# Interface mutations in a minibinder against a VapC family toxin

The starting design is a 67-residue minibinder that lays two helices against a largely helical surface of its target, a VapC family toxin from a type II toxin-antitoxin system of Candidatus Methanoperedenaceae.

Starting design: MARRRNGELTPEERERAAILASQARMFTFMLRQFLRSGEPRPDSAERVRRYLELIRELIDEIEEVIA

Target: MTESKKPGSKIILDTCVLLEYFLNSKKADEVEKLLNKIVSGELEGHISSSTITEITTIFIRENAENKIPEVLDFLKNSFLIIDTTPEIAFLAGTIKAKYQTREKGLSHVDAVICASAILFDCTIVTYDSEFDRVSEVIIKRPQNIK

This is the structural model for those sequences.
């Protein structure tokens, strides 16, 4: 028996991956390789609508509001955007409660990304180790994508 | 006041310039993807000019860092 399909071809990006591309010259090459696979259709790329919130916030805080229209256009044309429906919000709350400890907790956005990944059968691509605690999801680092 | 070193960038200047260069690379990638998509739209030249304007702005910012 051979693998006739590529498990993990559906991915959801954590915001930090896109930010590493924008802000960190060391990681730009590996993130761009990932983005090339998404724009070519080799990988089915998803982002949460919450990622748009985060990118918008950061660009405005950095006095880069004029760059937002082009970034948003690229994201809309390259990714399937997952809205936070009531179903995703409920599951996100369940995950957040399950993995909340006194010392550590998933952010609301991280929990929404986890819930989205579960419902859309996506692998989460992130540099953030906080996702490693969530047993319901599959995690890969950008450098480990083929 | 302390005079600027003879053409050598400070660590802060190097980091700022590298971040700006990474942003210029990003918009160049996005421009290339827009052009490759082949979307026939009447505003295509305007969109290309917008990408070029952003890239030009980033180049100007790098020049200011090293001035």
């Amino acid at each position: 028996m051979t693998e006739s399909k590529k498990p993990g071809s559906k991915i959801i990006l954590d915001t930090c991956v896109l930010l590493e591309y924008f802000l960190n010259s060391k990681k730009a090459d590996e993130v761009e390789k990932l983005l090339n696979k998404i724009v070519s259709g080799e990988l089915e790329g998803h982002i949460s609508s919450s990622t748009i919130t985060e990118i918008t916030t950061i660009f405005i805080r950095e006095n880069a509001e004029n760059k937002i229209p082009e970034v948003l256009d690229f994201l809309k044309n390259s990714f399937l955007i997952i809205d936070t429906t009531p179903e995703i919000a409920f599951l996100a709350g369940t995950i957040k409660a399950k993995y909340q400890t006194r010392e550590k907790g998933l952010s609301h956005v991280d929990a929404v990304i986890c819930a989205s990944a579960i419902l859309f059968d996506c692998t989460i691509v992130t540099y953030d180790s906080e996702f490693d605690r969530v047993s319901e999801v599959i995690i890969k680092r950008p450098q480990n994508i083929k | 006041m302390a005079r600027r070193r003879n053409g050598e960038l400070t660590p802060e200047e190097r980091e700022r310039a590298a971040i700006l260069a990474s942003q210029a690379r990003m918009f160049t990638f996005m421009l290339r993807q827009f052009l490759r998509s082949g979307e026939p739209r009447p505003d295509s030249a305007e969109r290309v000019r917008r990408y070029l304007e952003l890239i030009r702005e980033l180049i100007d910012e790098i020049e200011e860092v090293i001035a």

Below, residues belong to the binder unless assigned to the target. On helix 1, M26, F27, F29 and M30 cover a hydrophobic patch that includes target Y21, F22, L35, V71 and F74, while R25 pairs with target D29 and E32. On helix 2, R47 and R50 form salt bridges with target D73 and E70, respectively.

All structures and binding changes are computed, with no laboratory measurement. Each variant is made from, and compared with, the best design so far, called the baseline.

## A17V, Q33Y and R50G

A17 makes no lasting contact, Q33 rests on target V39 and F74, and R50 engages target E70 and the backbone of target N66. The variant ranks better and becomes the baseline. Y33 keeps the packing and adds a hydrogen bond to the backbone of target N77, while R47 takes over the salt bridge to target E70. An aromatic ring may suit this hydrophobic site, but no mutation can be credited individually.

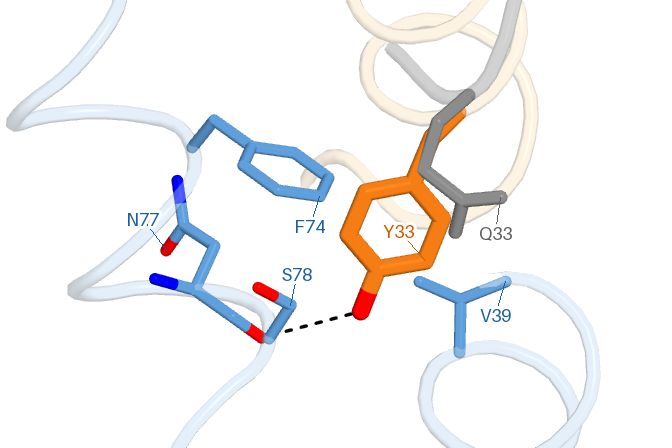
Q33Y, with the old side chain gray, the new one orange, and target V39, F74, N77 and S78 blue. Only one of the repeated predictions is pictured each time, with dashes for its possible hydrogen bonds; the text follows the consensus of the predictions, so the two can differ.

## F29S and R47E

F29 lies against target E32, L35, N36, V39 and F74, and R47 contacts target E70 and D73. Predicted binding is greatly reduced, and no reliable pose emerges. Serine probably leaves the hydrophobic surface uncovered, and glutamate may repel the target's acids.

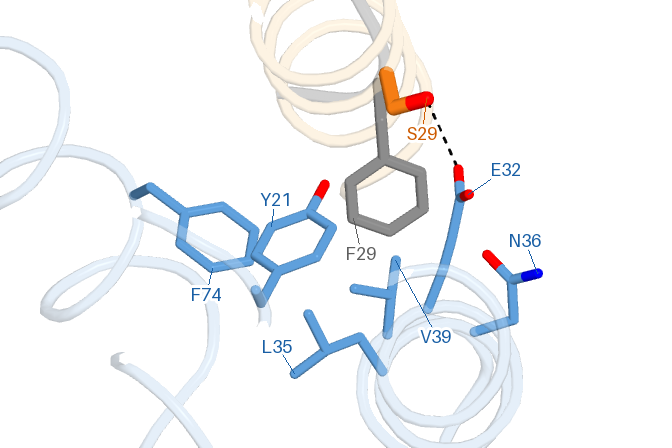
F29S near target L35, V39 and F74.

## F29W

Tryptophan enlarges the ring that sits against target L35, V39 and F74. The mutation is predicted to be tolerated, without a gain, so F29 stays. W29 retains the packing and adds a hydrogen bond to target N36, suggesting that the site has room for a larger aromatic but no need of one.

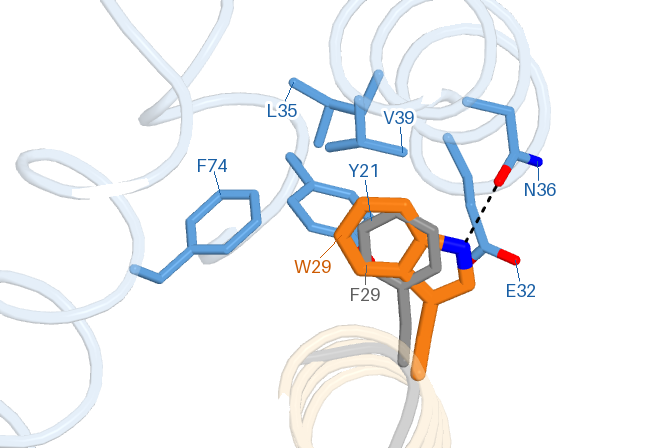
F29W beside target L35, N36, V39 and F74.

## Y33L, R47I and L54T

Y33 touches target V39, F74 and N77, R47 pairs with target E70, and L54 leans on target N66, K67 and E70. The result is a large predicted loss. L33 still packs but lacks the hydrogen bond, I47 only grazes target D73, and T54 reaches just target K67. Several weakened contacts probably add up.

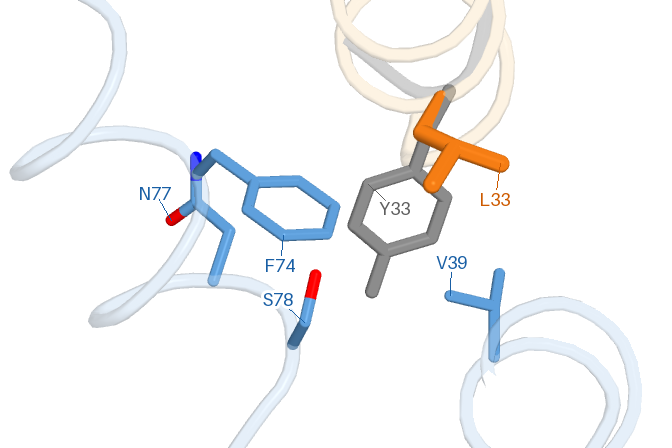
Y33L with target V39, F74, N77 and S78.

## I19L, R47Y and L58V

I19 and L58 lightly brush target L23 and K67, respectively, whereas R47 holds a salt bridge to target E70. This variant ranks far worse and cannot be placed reliably on the target. Loss of the positive charge is a plausible cause, though the other mutations could disturb the binder's own packing.

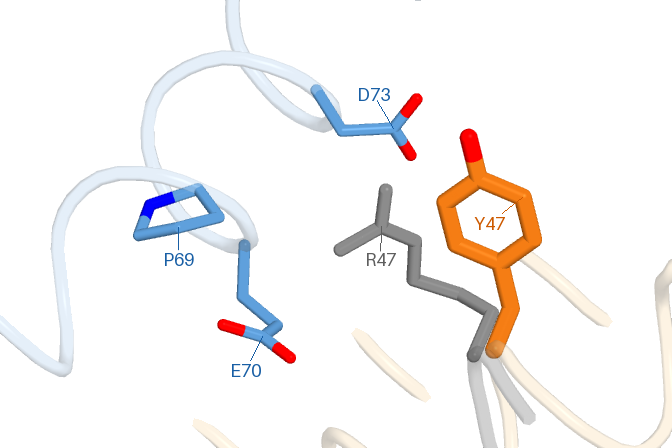
R47Y opposite target P69, E70 and D73.

## R25L, R36Q and Y51M

R25 pairs with target D29 and E32, R36 skims target V39, and Y51 rests on target E70 and hydrogen bonds to its backbone. Together the mutations are expected to reduce affinity sharply, and the pose becomes uncertain. Leucine cannot replace the charge, nor methionine the hydroxyl, and either loss may matter.

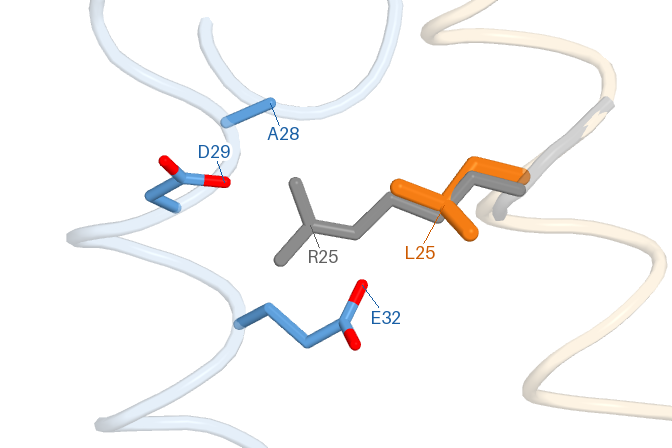
R25L, with the variant laid onto the baseline pose, near target A28, D29 and E32.

## Y51E and E57K

Both original residues make hydrogen bonds, Y51 to the backbone of target E70 and E57 to target N66. A large predicted loss follows, with no dependable placement. Like charges may be responsible, since E51 would approach target E70 and K57 would lie near target K67.

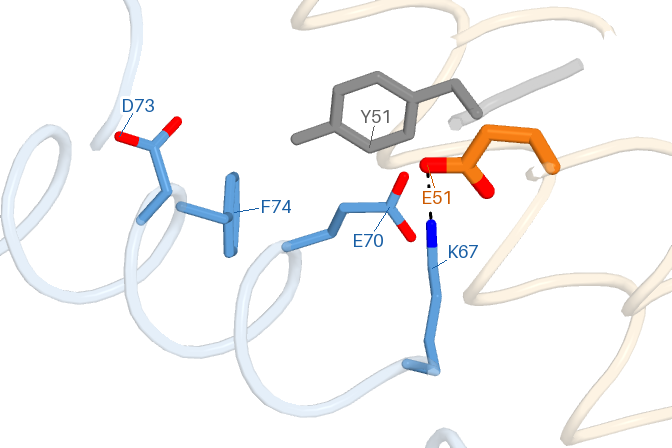
Y51E among target K67, E70, D73 and F74.

## S22R

The small S22 sits against target S25, in a loop. Predicted binding is reduced. R22 gains a hydrogen bond to target N24 and a salt bridge to target D29, but R25 stops packing against that aspartate. The arginines may compete, which would explain why the added contacts bring no benefit.

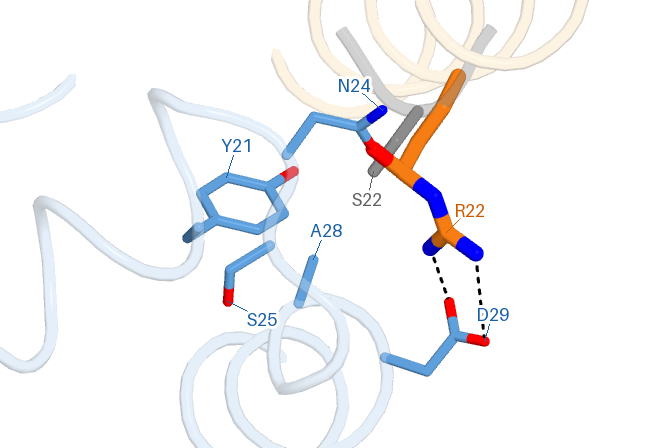
S22R next to target N24, S25 and D29.

## Y33F

This mutation removes the hydroxyl from Y33, which hydrogen bonds to the backbone of target N77. Predicted binding is essentially unchanged, and the baseline keeps tyrosine. F33 lies against target V39, F74, N77 and S78, so the hydrogen bond appears dispensable when a ring fills the site.

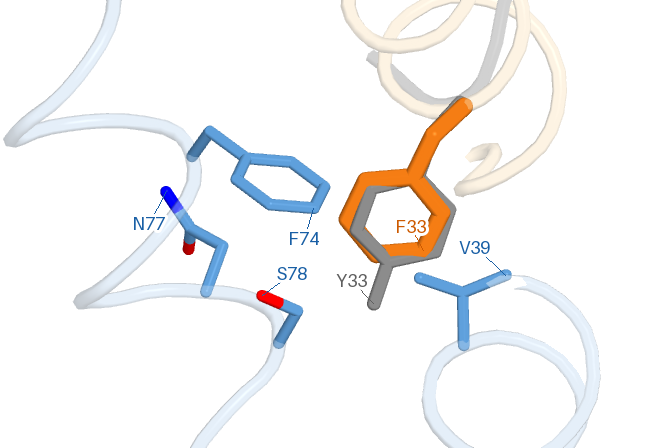
Y33F against target V39, F74, N77 and S78.

## M30L and R47K

These conservative mutations replace M30, which touches target F74, and R47, which contacts target E70 and D73. The pair is predicted to be severely damaging, leaving no clear binding mode. Branched leucine may fit less well than flexible methionine, or lysine may lack the reach and hydrogen-bonding geometry of arginine.

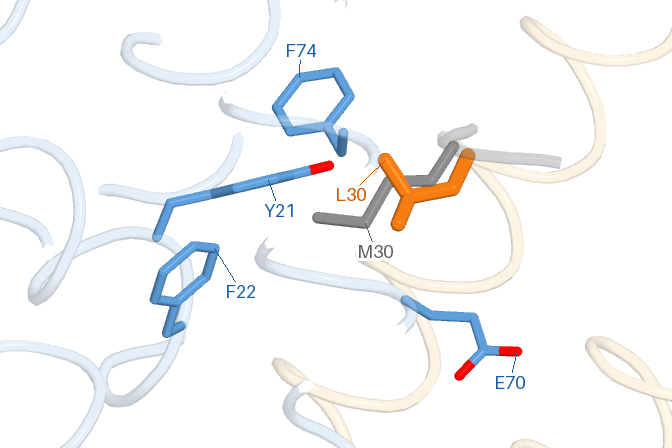
M30L near target Y21, F22 and F74.

## F27V

F27 nestles against target K67 and V71. With valine in its place, the design ranks far worse and has no reliable pose. This single mutation marks F27 as a likely anchor, whose contacts the short, β-branched valine probably cannot reach.

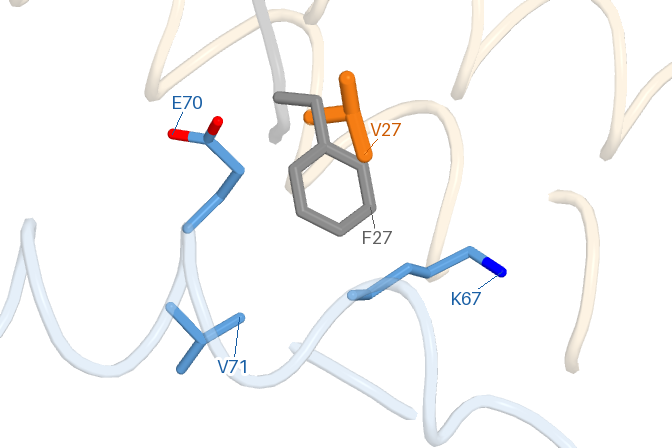
F27V facing target K67, E70 and V71.

## E15T, E57D and L58S

E15 has no persistent contact, E57 hydrogen bonds to target N66, and L58 grazes target K67. The variant ranks worse. The shorter D57 loses the hydrogen bond and S58 loses contact, although Q23 gains a hydrogen bond to target K67. A looser hold by helix 2 may account for the decline.

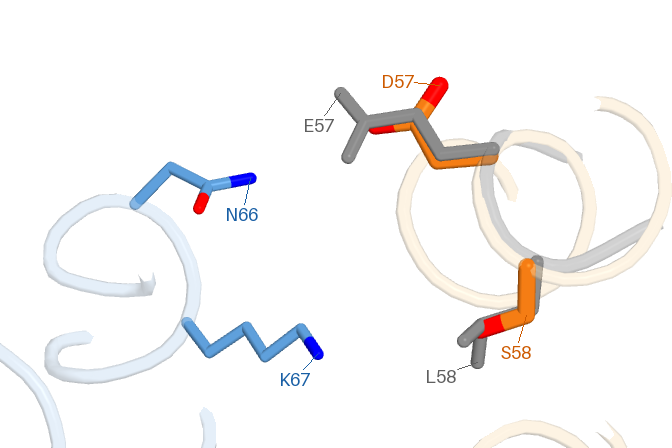
E57D and L58S with target N66 and K67.

## M26A

Alanine shortens a side chain that lies on target Y21 and F22. Predicted binding is improved, and M26A joins the baseline. A26 touches only target Y21, so the contacts do not explain the gain. One possibility is that methionine crowds this part of the interface.

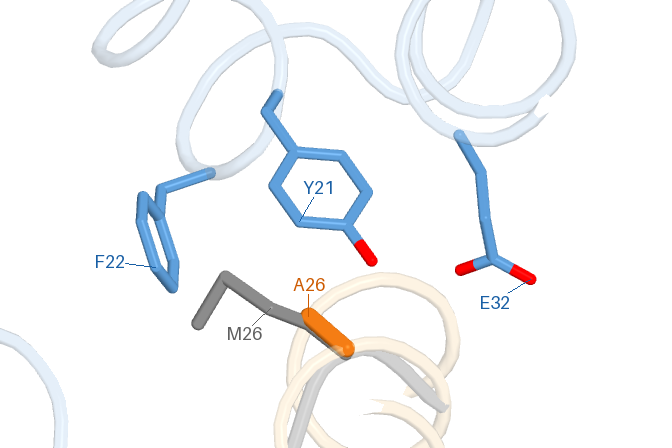
M26A beside target Y21, F22 and E32.

## E39V

E39 sits in the loop between the helices, without a steady target contact. The variant ranks about the same and is not retained. V39 also stays clear of the target, which probably explains why the change in chemistry matters little.

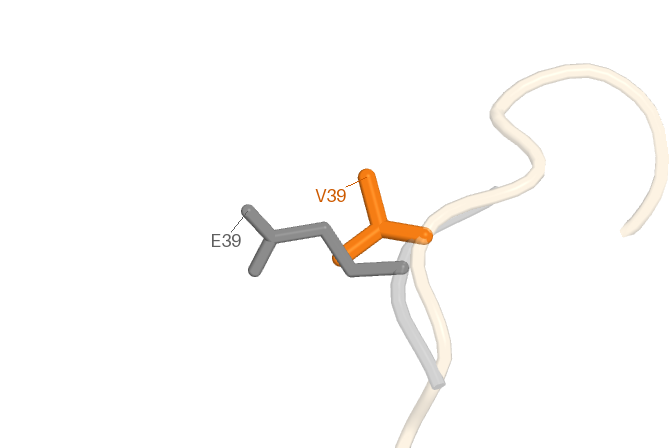
E39V, with no target residue close enough to draw.

## A18S and R47L

A18 just reaches target S25, and R47 now forms salt bridges with both target E70 and D73. The outcome is a predicted loss. L47 still rests on target D73 but cannot pair with either acid, and R25 loses its bridge to target E32. Because S18 remains peripheral, R47L is the likelier cause.

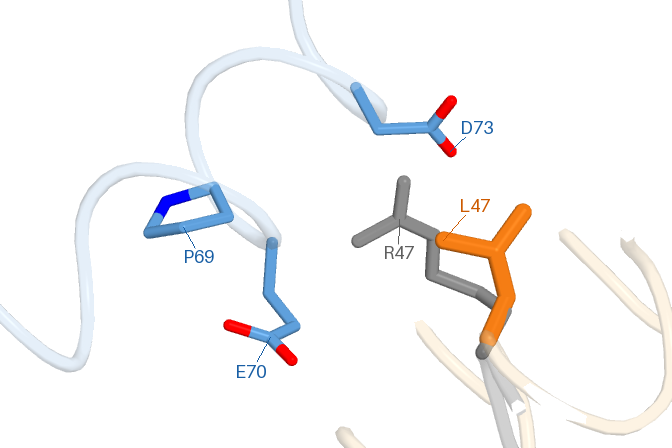
R47L alongside target P69, E70 and D73.

## Y33H and P40D

Y33 contacts target V39, F74, N77 and S78, while the loop residue P40 has no steady partner. The mutations are expected to enhance affinity, and both are carried forward. H33 stays on target V39 and F74 and hydrogen bonds to target S78, and D40 makes no lasting contact. Elsewhere, F27 gains packing with target E70, but R25 loses its bridge to target E32 and D43 approaches the like-charged target D73. The new hydrogen bond may help, though a loop effect cannot be excluded.

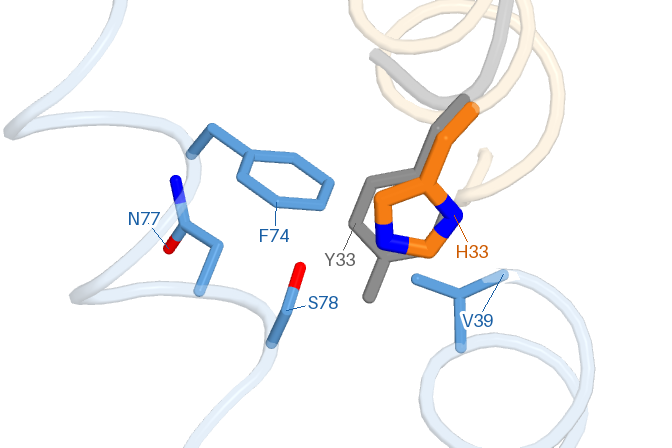
Y33H near target V39, F74, N77 and S78.

## A18H, R25S and R47N

In this baseline, A18 and R25 only brush target S25 and E32, respectively, while R47 bridges target E70 and D73. Predicted binding is strongly reduced, and the binder's placement is unresolved. Losing the R47 salt bridges probably contributes, although the other mutations may share the responsibility.

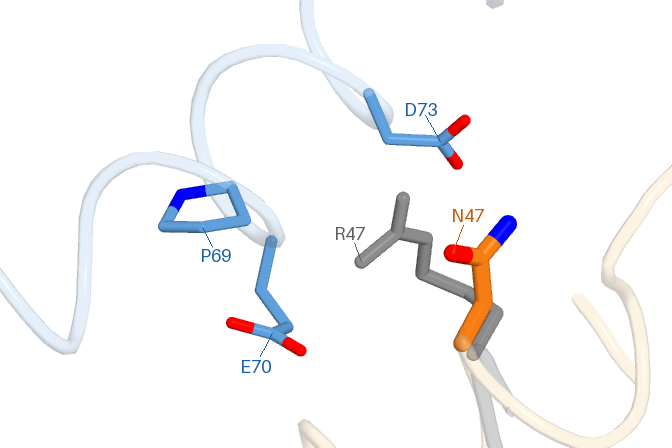
R47N, with the variant laid onto the baseline pose, near target P69, E70 and D73.

## F27H and H33Y

F27 is set among target F22, K67, E70 and V71, and H33 contacts target V39, F74 and S78. The variant ranks far worse and adopts a different pose, with H27 on target V39 and Y33 on target Y21 and F22. Since earlier baselines accommodate Y33, the more polar ring at position 27 is the likely cause.

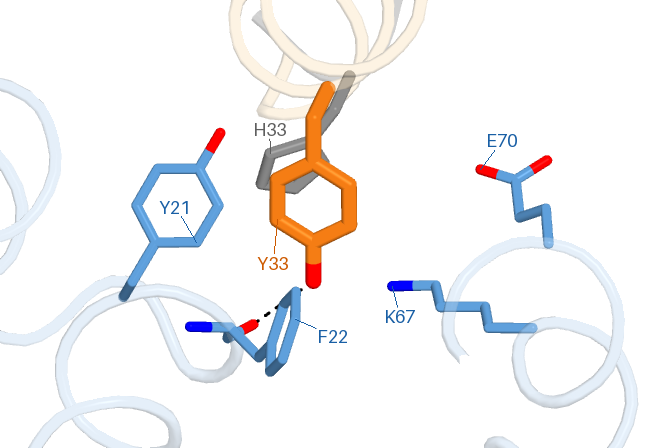
H33Y, with the old binder laid onto the new pose, near target Y21, F22, K67 and E70.

## The final design and what the predictions favor

The best design carries A17V, M26A, Q33H, P40D and R50G. It ranks far better than the start, and its interface is predicted with confidence.

Final design: MARRRNGELTPEERERVAILASQARAFTFMLRHFLRSGEDRPDSAERVRGYLELIRELIDEIEEVIA

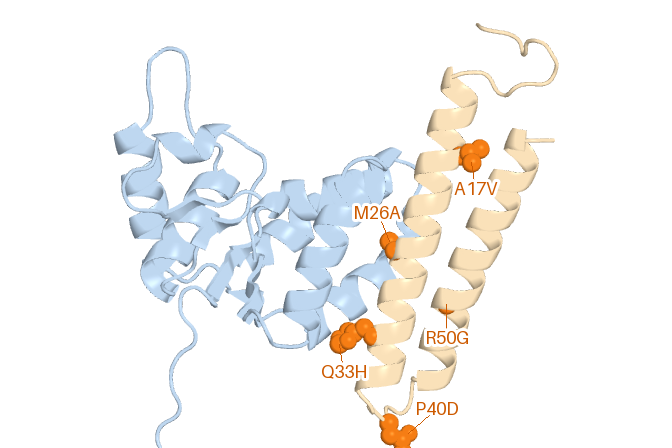
The final complex, with the target pale blue, the binder pale orange, and side chains that differ from the start as orange spheres.

The predictions favor a hydrophobic face on helix 1, with phenylalanine at 27 against target K67 and V71, and phenylalanine or tryptophan at 29 over target L35, V39 and F74. Position 26 does better with alanine than methionine, while M30 is best retained. Position 33 suits an aromatic ring, with histidine ranking best in combination with P40D.

On helix 2, they favor arginine at 47 facing target E70 and D73, supported by the packing of Y51 and L54 and the hydrogen bond from E57 to target N66. Every variant that replaces one of these four ranks worse, though always alongside other mutations.

The changes to avoid are small or polar side chains at 27 and, probably, 29, an arginine at 22, and acidic residues at 47 or 51, where they would face the target's own acids.